The target is a YbaB/EbfC family DNA-binding protein from Mycobacteriaceae. The site combines a strand, the loop that follows it and a helical face.

Target sequence: MNPRLDEQRDLTVALNEQIASLSVTVSAPDGSVSVQVNGWGAITGLELGDRAYRRGAEALAVQIVDVAQAAAKVVAERQAFLLNEFAERAARLRDKPE

The binder is a 125-residue nanobody with this starting sequence: DVQLVESGGGLVQPGGSLRLSCAASGFTLSDYSMGWFRQAPGKEREFIGAISRRKGFLAYADSEQGRFTISRDNSKNTLYLQMNSLRPEDTAVYYCAKRKGLGSLSVNPEYYDYWGQGTLVTVSS

Folding the sequences together gives this model.
Amino acid sequence: MNPRLDEQRDLTVALNEQIASLSVTVSAPDGSVSVQVNGWGAITGLELGDRAYRRGAEALAVQIVDVAQAAAKVVAERQAFLLNEFAERAARLRDKPE
Amino acid sequence: DVQLVESGGGLVQPGGSLRLSCAASGFTLSDYSMGWFRQAPGKEREFIGAISRRKGFLAYADSEQGRFTISRDNSKNTLYLQMNSLRPEDTAVYYCAKRKGLGSLSVNPEYYDYWGQGTLVTVSS
Repeated sequence: MNPRLDEQRDLTVALNEQIASLSVTVSAPDGSVSVQVNGWGAITGLELGDRAYRRGAEALAVQIVDVAQAAAKVVAERQAFLLNEFAERAARLRDKPE
Repeated sequence: DVQLVESGGGLVQPGGSLRLSCAASGFTLSDYSMGWFRQAPGKEREFIGAISRRKGFLAYADSEQGRFTISRDNSKNTLYLQMNSLRPEDTAVYYCAKRKGLGSLSVNPEYYDYWGQGTLVTVSS
């Protein structure tokens, strides 16, 4: 058993779990649309309020996309932080004396 | 000349409500994303929620969603935090903050360049 390989595997597994567990919800100010995305930017939830139906289907579709894009940007920032933390920890493992 | 001045803090009973204001000067509030944060004694500054520039999309900390509502009044250049169902754990100094540049919503206080002085909210029975 090679402890350094086990530590590298554990670090990679932990990163993947942290990204998979990220969840961000962004809402339009009138409550008409809320979109939830995961750490990969995939939509995992969509809630429509009563005001969603007042503007018609085309306007609603545009608003859903706008809210989803805002959520994806928040997730991208969170993901970048986790990847940087991973890179720093991986560098410390590489530099450990034998 | 960018300034943010919070107001509306005070003593409130558990279950009560309070509306905080953040008066902005030196910039147009709706041109920047804005955040609300709080800091309880002996703790680190905690993200509460944010509103995006122009379109006003909202993000809240998971634990606070549903009890707190962020809004802004562009005619008064003022940001608001409506807090309902207050608990003793909500006792803290509350800050509004302006996002650096034209960035969108962020939970990270390092991405905010101007902060108000804070307003104290005390929730006590």

All structures and binding effects described here are computed rather than measured. Residues are numbered sequentially along each chain, not by an antibody scheme. Each mutant is made from, and compared with, the best design so far, called the parent sequence.

## Lysine at 111

In the binder's CDR3 loop, Tyr111 rests against target Glu77. Is tyrosine 111 to lysine a gain-of-affinity substitution?

Prediction: No, it reduces affinity. Lys111 still lies against Glu77 but forms no salt bridge, so its charge apparently does not make up for the lost ring.

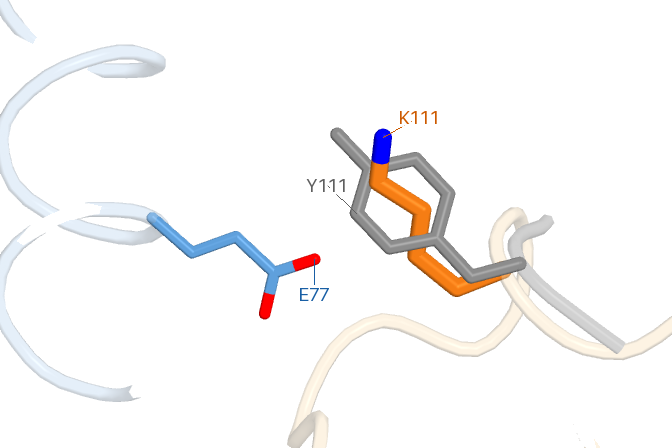
Tyrosine 111 to lysine beside Glu77, with the old side chain gray, the new one orange and the target blue. Here and below, any dashes link polar atoms that lie close in one sampled model; only those that persist from model to model count as bonds in the text.

## Arginine at 111

Does tyrosine 111 to arginine, at the same contact with target Glu77, raise, lower or preserve binding?

Prediction: It lowers it. Arg111 forms a salt bridge with Glu77, but binder Arg99 loses its own, and binder Phe57 leaves target Ala28. The arginines may be competing for one carboxylate.

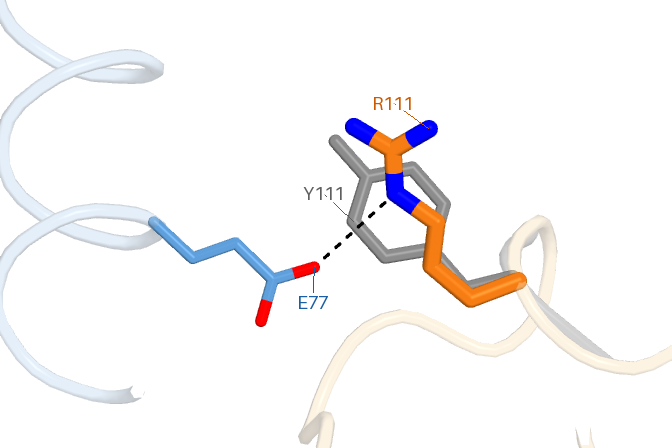
Tyrosine 111 to arginine beside target Glu77.

## Valine at 56

Gly56, in the binder's CDR2, grazes target Ser27 and Pro29. Would you keep the glycine 56 to valine mutant or drop it?

Prediction: Drop it; binding suffers. Val56 makes equally faint contact. Binder Tyr60 and Asp62 gain hydrogen bonds to the target strand, but binder Lys55 loses its salt bridge to target Asp66, and binder Phe57 slips off target Ala28 and Asp66. A branched side chain may reshape the loop.

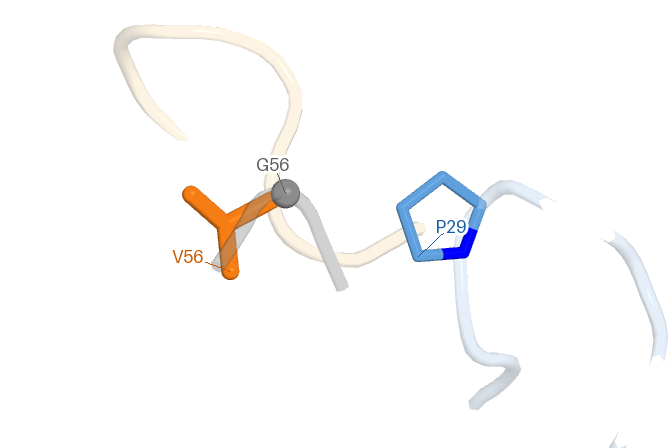
Glycine 56 to valine near target Pro29.

## Glycine at 105

Binder Leu105, in CDR3, nestles against target Val26 and Val74. Is leucine 105 to glycine an upgrade?

Prediction: No, a large downgrade, with no reliable bound structure. Removing the side chain probably empties a hydrophobic patch between the target's strand and helix.

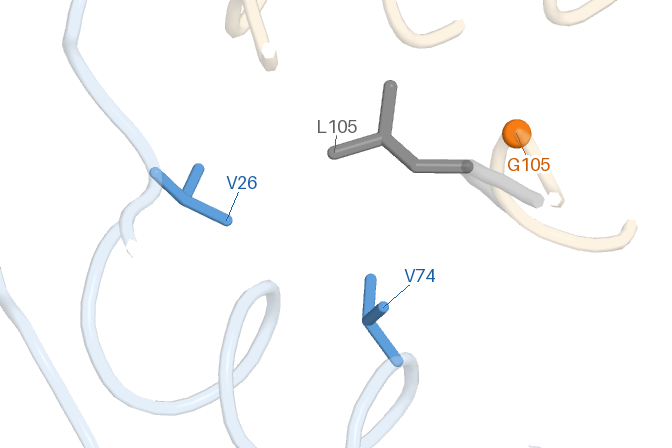
Leucine 105 to glycine, overlaid on the parent's pose, with target Val26 and Val74.

## Substitutions at 57, 58 and 105

Binder Phe57 covers target Val26, Ala28, Asp66, Val67 and Ala70. Binder Leu58 pairs its backbone with target Ser27, and binder Leu105 meets target Val26 and Val74. Do phenylalanine 57 to glycine, leucine 58 to asparagine and leucine 105 to phenylalanine together improve affinity?

Prediction: No, affinity falls sharply, and the binder cannot be placed with confidence. Disrupted hydrophobic packing is a plausible cause, though no single substitution can be blamed.

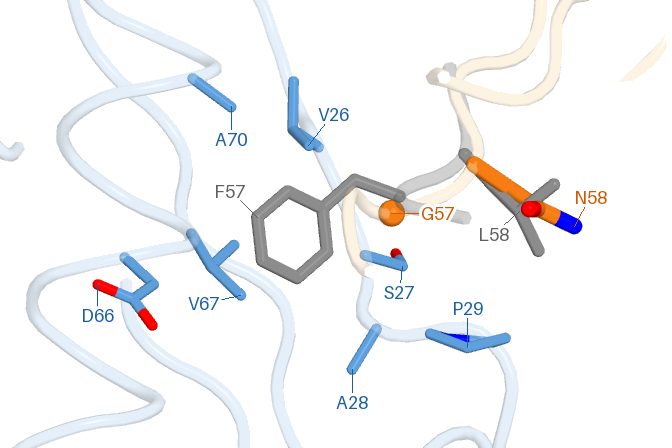
Phenylalanine 57 to glycine and leucine 58 to asparagine, overlaid on the parent's pose, near target Val26, Ser27 and Asp66.

## Substitutions at 58, 99 and 111

Binder Leu58 hydrogen-bonds to target Ser27, while target Glu77 takes a salt bridge from binder Arg99 and packing from binder Tyr111. Does combining leucine 58 to phenylalanine, arginine 99 to lysine and tyrosine 111 to phenylalanine raise, lower or preserve binding?

Prediction: It lowers it greatly, and no dependable pose emerges. Each substitution looks conservative, which suggests that exact shape or hydrogen bonding matters at one or more of these positions.

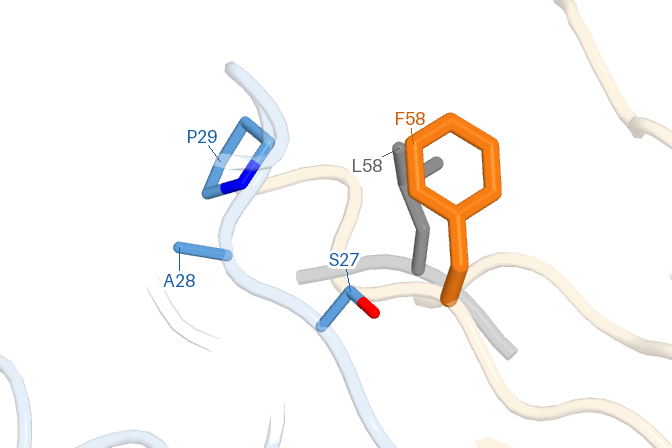
Leucine 58 to phenylalanine with target Ser27, Ala28 and Pro29.

## Arginine at 106

Binder Ser106, in CDR3, hydrogen-bonds to target Glu77. Would you keep or drop the serine 106 to arginine mutant?

Prediction: Drop it; binding suffers badly, and the binder's placement becomes uncertain. Despite its complementary charge, arginine is probably too long to replace a small hydroxyl here.

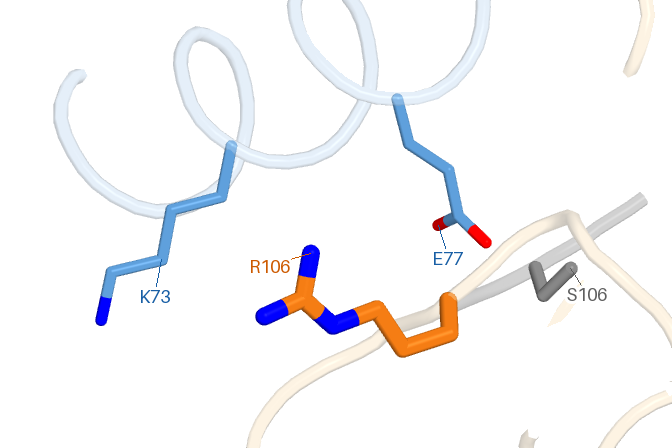
Serine 106 to arginine with target Lys73 and Glu77.

## Methionine at 111

The parent sequence still has Tyr111 against target Glu77. Is tyrosine 111 to methionine an upgrade?

Prediction: Yes, an upgrade, and this mutant becomes the parent sequence. Met111 touches the same glutamate, so the contacts do not explain the gain. A flexible, uncharged side chain may fit better than tyrosine's ring or the charged ends of lysine and arginine.

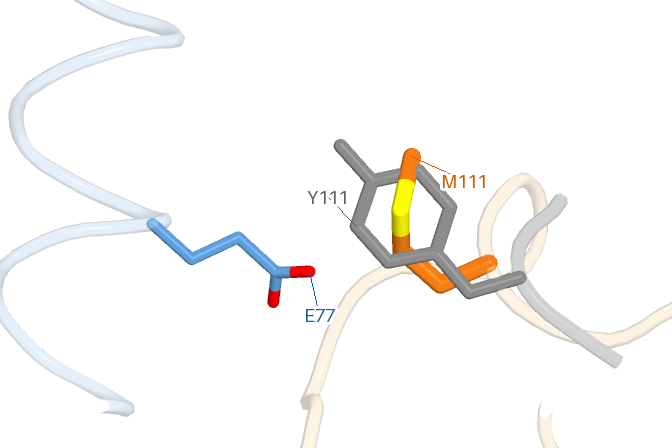
Tyrosine 111 to methionine beside target Glu77.

## Tryptophan at 59

Binder Ala59, in CDR2, lightly brushes target Thr25 and Val26. Is alanine 59 to tryptophan a gain-of-affinity substitution?

Prediction: No, it reduces affinity. Trp59 reaches target Val24 and Val74, and no lost contact accounts for the decline. Accommodating the bulky ring may strain the interface.

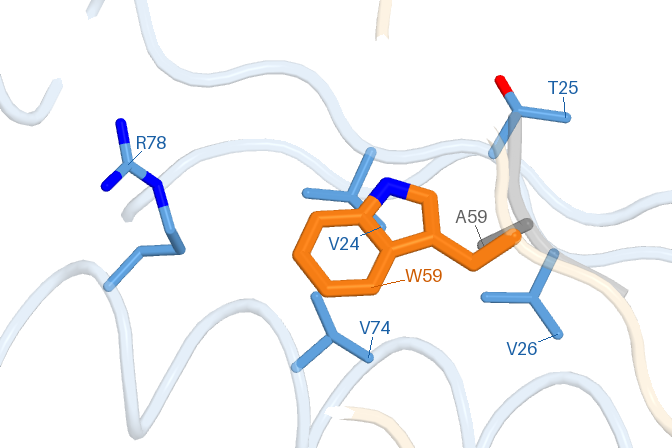
Alanine 59 to tryptophan among target Val24, Thr25, Val26, Val74 and Arg78.

## Histidine at 55

Binder Lys55, in CDR2, forms a salt bridge with target Asp66. Does lysine 55 to histidine raise, lower or preserve binding?

Prediction: It lowers it substantially. His55 only skims target Pro29, and binder Phe57 loses target Val26. Shorter and mostly neutral, histidine seems unable to replace the charge pair and may unsettle nearby packing.

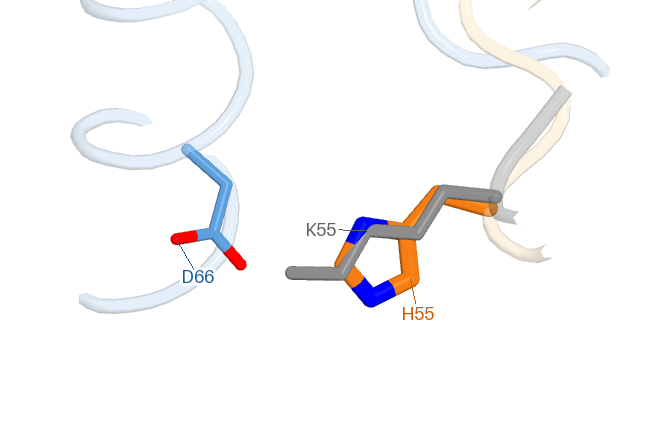
Lysine 55 to histidine with target Asp66.

## Substitutions at 30, 99 and 111

Binder Ser30, in CDR1, has no consistent target contact. Binder Arg99 forms a salt bridge with target Glu77, which binder Met111 also touches. Would you keep a mutant combining serine 30 to glutamate, arginine 99 to serine and methionine 111 to tyrosine?

Prediction: Drop it; binding suffers heavily. Neither Glu30 nor Ser99 holds the target, while Tyr111 lies against Glu77. The lost salt bridge and the return to tyrosine probably both contribute, but their effects are not separated.

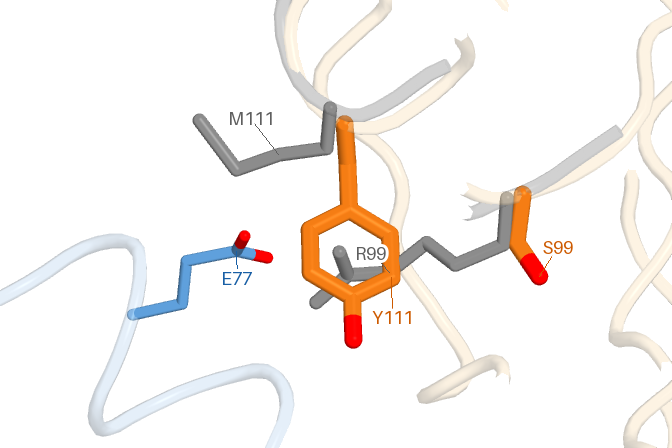
Methionine 111 to tyrosine and arginine 99 to serine around target Glu77.

## Aspartate at 58

Binder Leu58 shares a backbone hydrogen bond with target Ser27. Is leucine 58 to aspartate an upgrade?

Prediction: No, a severe downgrade, without a trustworthy pose. Although the bond involves only backbone atoms, aspartate is a poor strand former and may disturb the geometry that pairing needs.

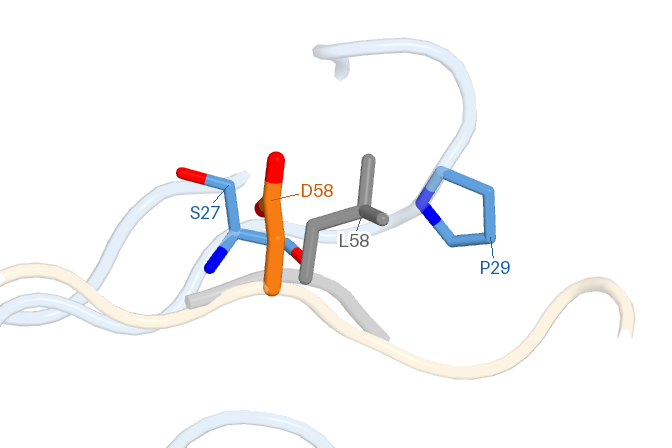
Leucine 58 to aspartate with target Ser27 and Pro29.

## Isoleucine at 106

Binder Ser106 offers its hydrogen bond to target Glu77. Is serine 106 to isoleucine a gain-of-affinity substitution?

Prediction: No, it reduces affinity greatly. Ile106 presses against Glu77 without that bond, and a new backbone bond from binder Ser104 to the glutamate does not compensate. Together with the arginine mutant, this suggests a need for a small, polar residue.

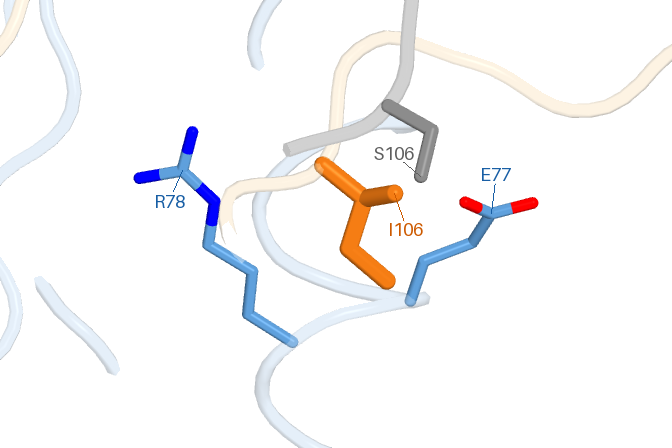
Serine 106 to isoleucine with target Glu77 and Arg78.

## Valine at 57

Binder Phe57 spreads across target Val26, Ala28, Asp66, Val67 and Ala70. Does phenylalanine 57 to valine raise, lower or preserve binding?

Prediction: It raises it, and Val57 joins Met111 in the parent sequence. Valine only grazes target Val26, Ser27, Pro29 and Ala70. Binder Lys55 loses its salt bridge, and binder Leu105 leaves target Val26. However, binder Tyr60 and Asp62 now pair their backbones with target Thr25 and Ser23, respectively, with further hydrogen bonding between Asp62 and Ser23. The smaller side chain may let CDR2 settle along the strand.

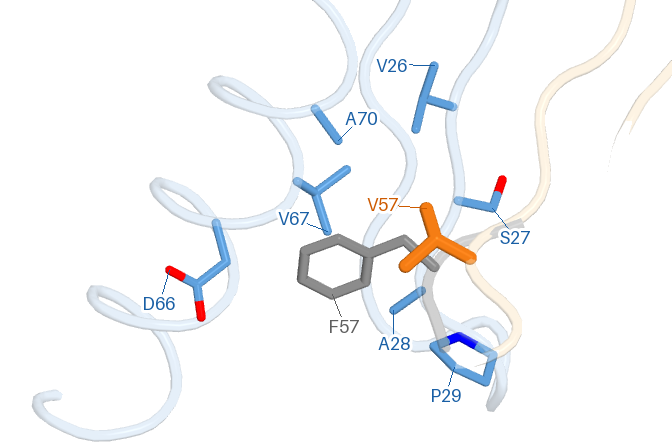
Phenylalanine 57 to valine near target Val26, Ala28, Asp66 and Ala70.

## Substitutions at 57, 104 and 108

Binder Val57 contacts the target lightly. In CDR3, Ser104 has no steady partner, while Asn108 hydrogen-bonds to target Arg78 and leans on target Phe81. Would you keep or drop a mutant with valine 57 to phenylalanine, serine 104 to glycine and asparagine 108 to histidine?

Prediction: Keep it; binding improves, and all three enter the parent sequence. The earlier contacts of binder Phe57, Lys55 and Leu105 return, and the added strand pairing disappears. Gly104 has no steady contact. His108 hydrogen-bonds to target Glu77 and lies against target Glu77, Arg78 and Phe81, and binder Met111 also reaches Phe81.

Since this mutant outranks the earlier parent with Phe57 and Met111, the substitutions at 104 and 108 appear to help as a pair. The histidine's broader contact is a plausible reason, but neither is tested alone.

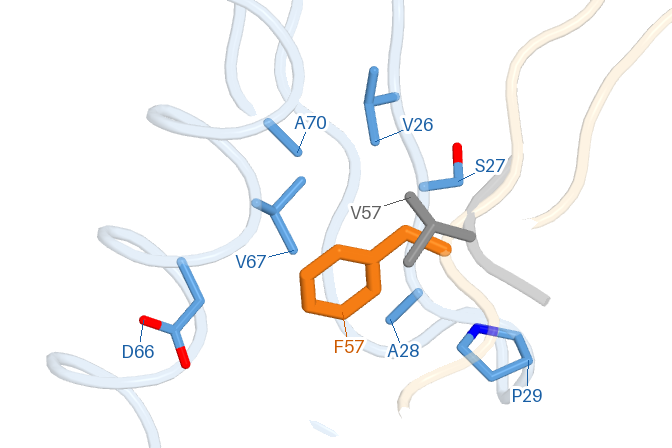
Valine 57 to phenylalanine near target Val26, Ala28, Asp66 and Ala70.

## Serine at 56

Binder Gly56 sits just within reach of target Ser27 and Pro29. Is glycine 56 to serine an upgrade?

Prediction: No, a downgrade. Binder Ser56 and Phe57 settle against Pro29, and binder Tyr60 and Asp62 pair with the strand again. But Phe57 loses target Val26, and binder His108 loses its hydrogen bond to target Glu77. As with valine, adding a side chain seems to shift the binder at the expense of other contacts.

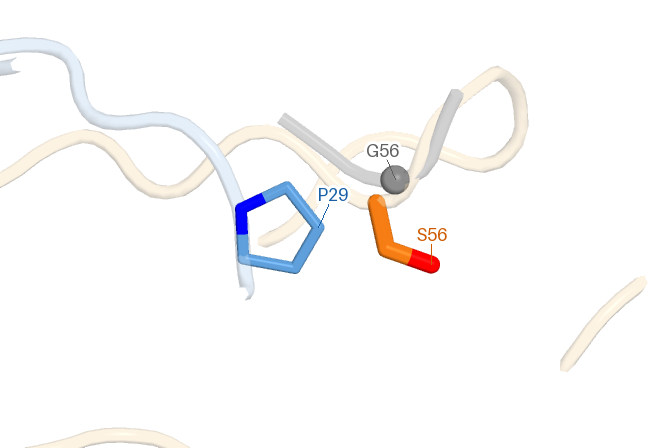
Glycine 56 to serine beside target Pro29.

## Asparagine at 105

Binder Leu105 bridges target Val26 and Val74. Is leucine 105 to asparagine a gain-of-affinity substitution?

Prediction: No, affinity drops steeply, and no convincing complex emerges. Asparagine is close to leucine in size but polar, so this result and the glycine mutant both point to a need for hydrophobic bulk.

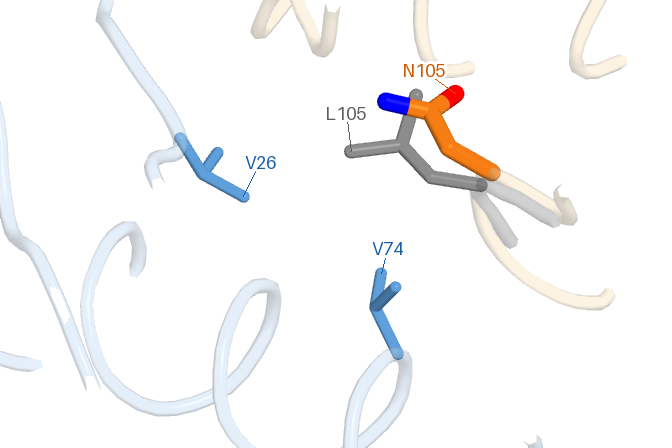
Leucine 105 to asparagine, overlaid on the parent's pose, with target Val26 and Val74.

## Which design ranks highest?

The best design differs from the start by serine 104 to glycine, asparagine 108 to histidine and tyrosine 111 to methionine. It is predicted to bind far better, and its interface is modelled with confidence.

Final sequence: DVQLVESGGGLVQPGGSLRLSCAASGFTLSDYSMGWFRQAPGKEREFIGAISRRKGFLAYADSEQGRFTISRDNSKNTLYLQMNSLRPEDTAVYYCAKRKGLGGLSVHPEMYDYWGQGTLVTVSS

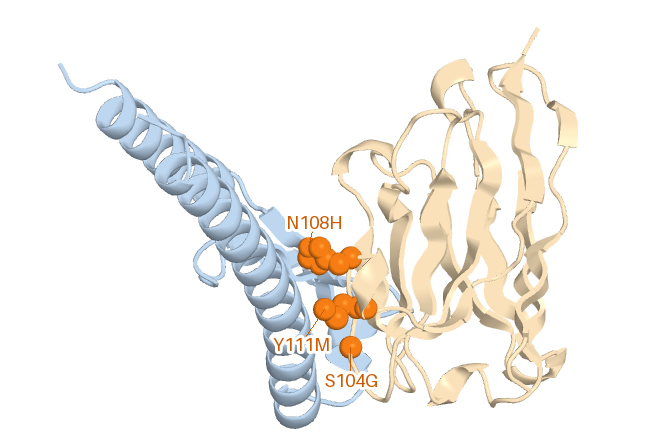
The final complex, with the target pale blue, the binder pale orange and the side chains that differ from the start as orange spheres.

## What does this target want from a binder?

In CDR3, the predictions favor hydrophobic Leu105 against target Val26 and Val74, and a varied set of partners for target Glu77: positive Arg99, small polar Ser106 and flexible, uncharged Met111. His108 joins them and is favored in combination with Gly104. Farther along the helix, binder Val107 meets target Arg78, and binder His108, Glu110 and Met111 gather around target Phe81, although positions 107 and 110 are untested.

In CDR2, they favor positive Lys55 near target Asp66, glycine at 56 and strand-compatible Leu58 opposite target Ser27. Binder position 57 allows two arrangements: phenylalanine packs broadly, as in the best design, while valine trades that packing for longer strand pairing.

The predictions argue against glycine or a polar residue at binder position 105, bulk at 59 or 106, positive charge at 111, aspartate at 58 and histidine at 55. They also suggest judging a new contact by what it displaces, since several mutants gain salt bridges or hydrogen bonds and still rank lower.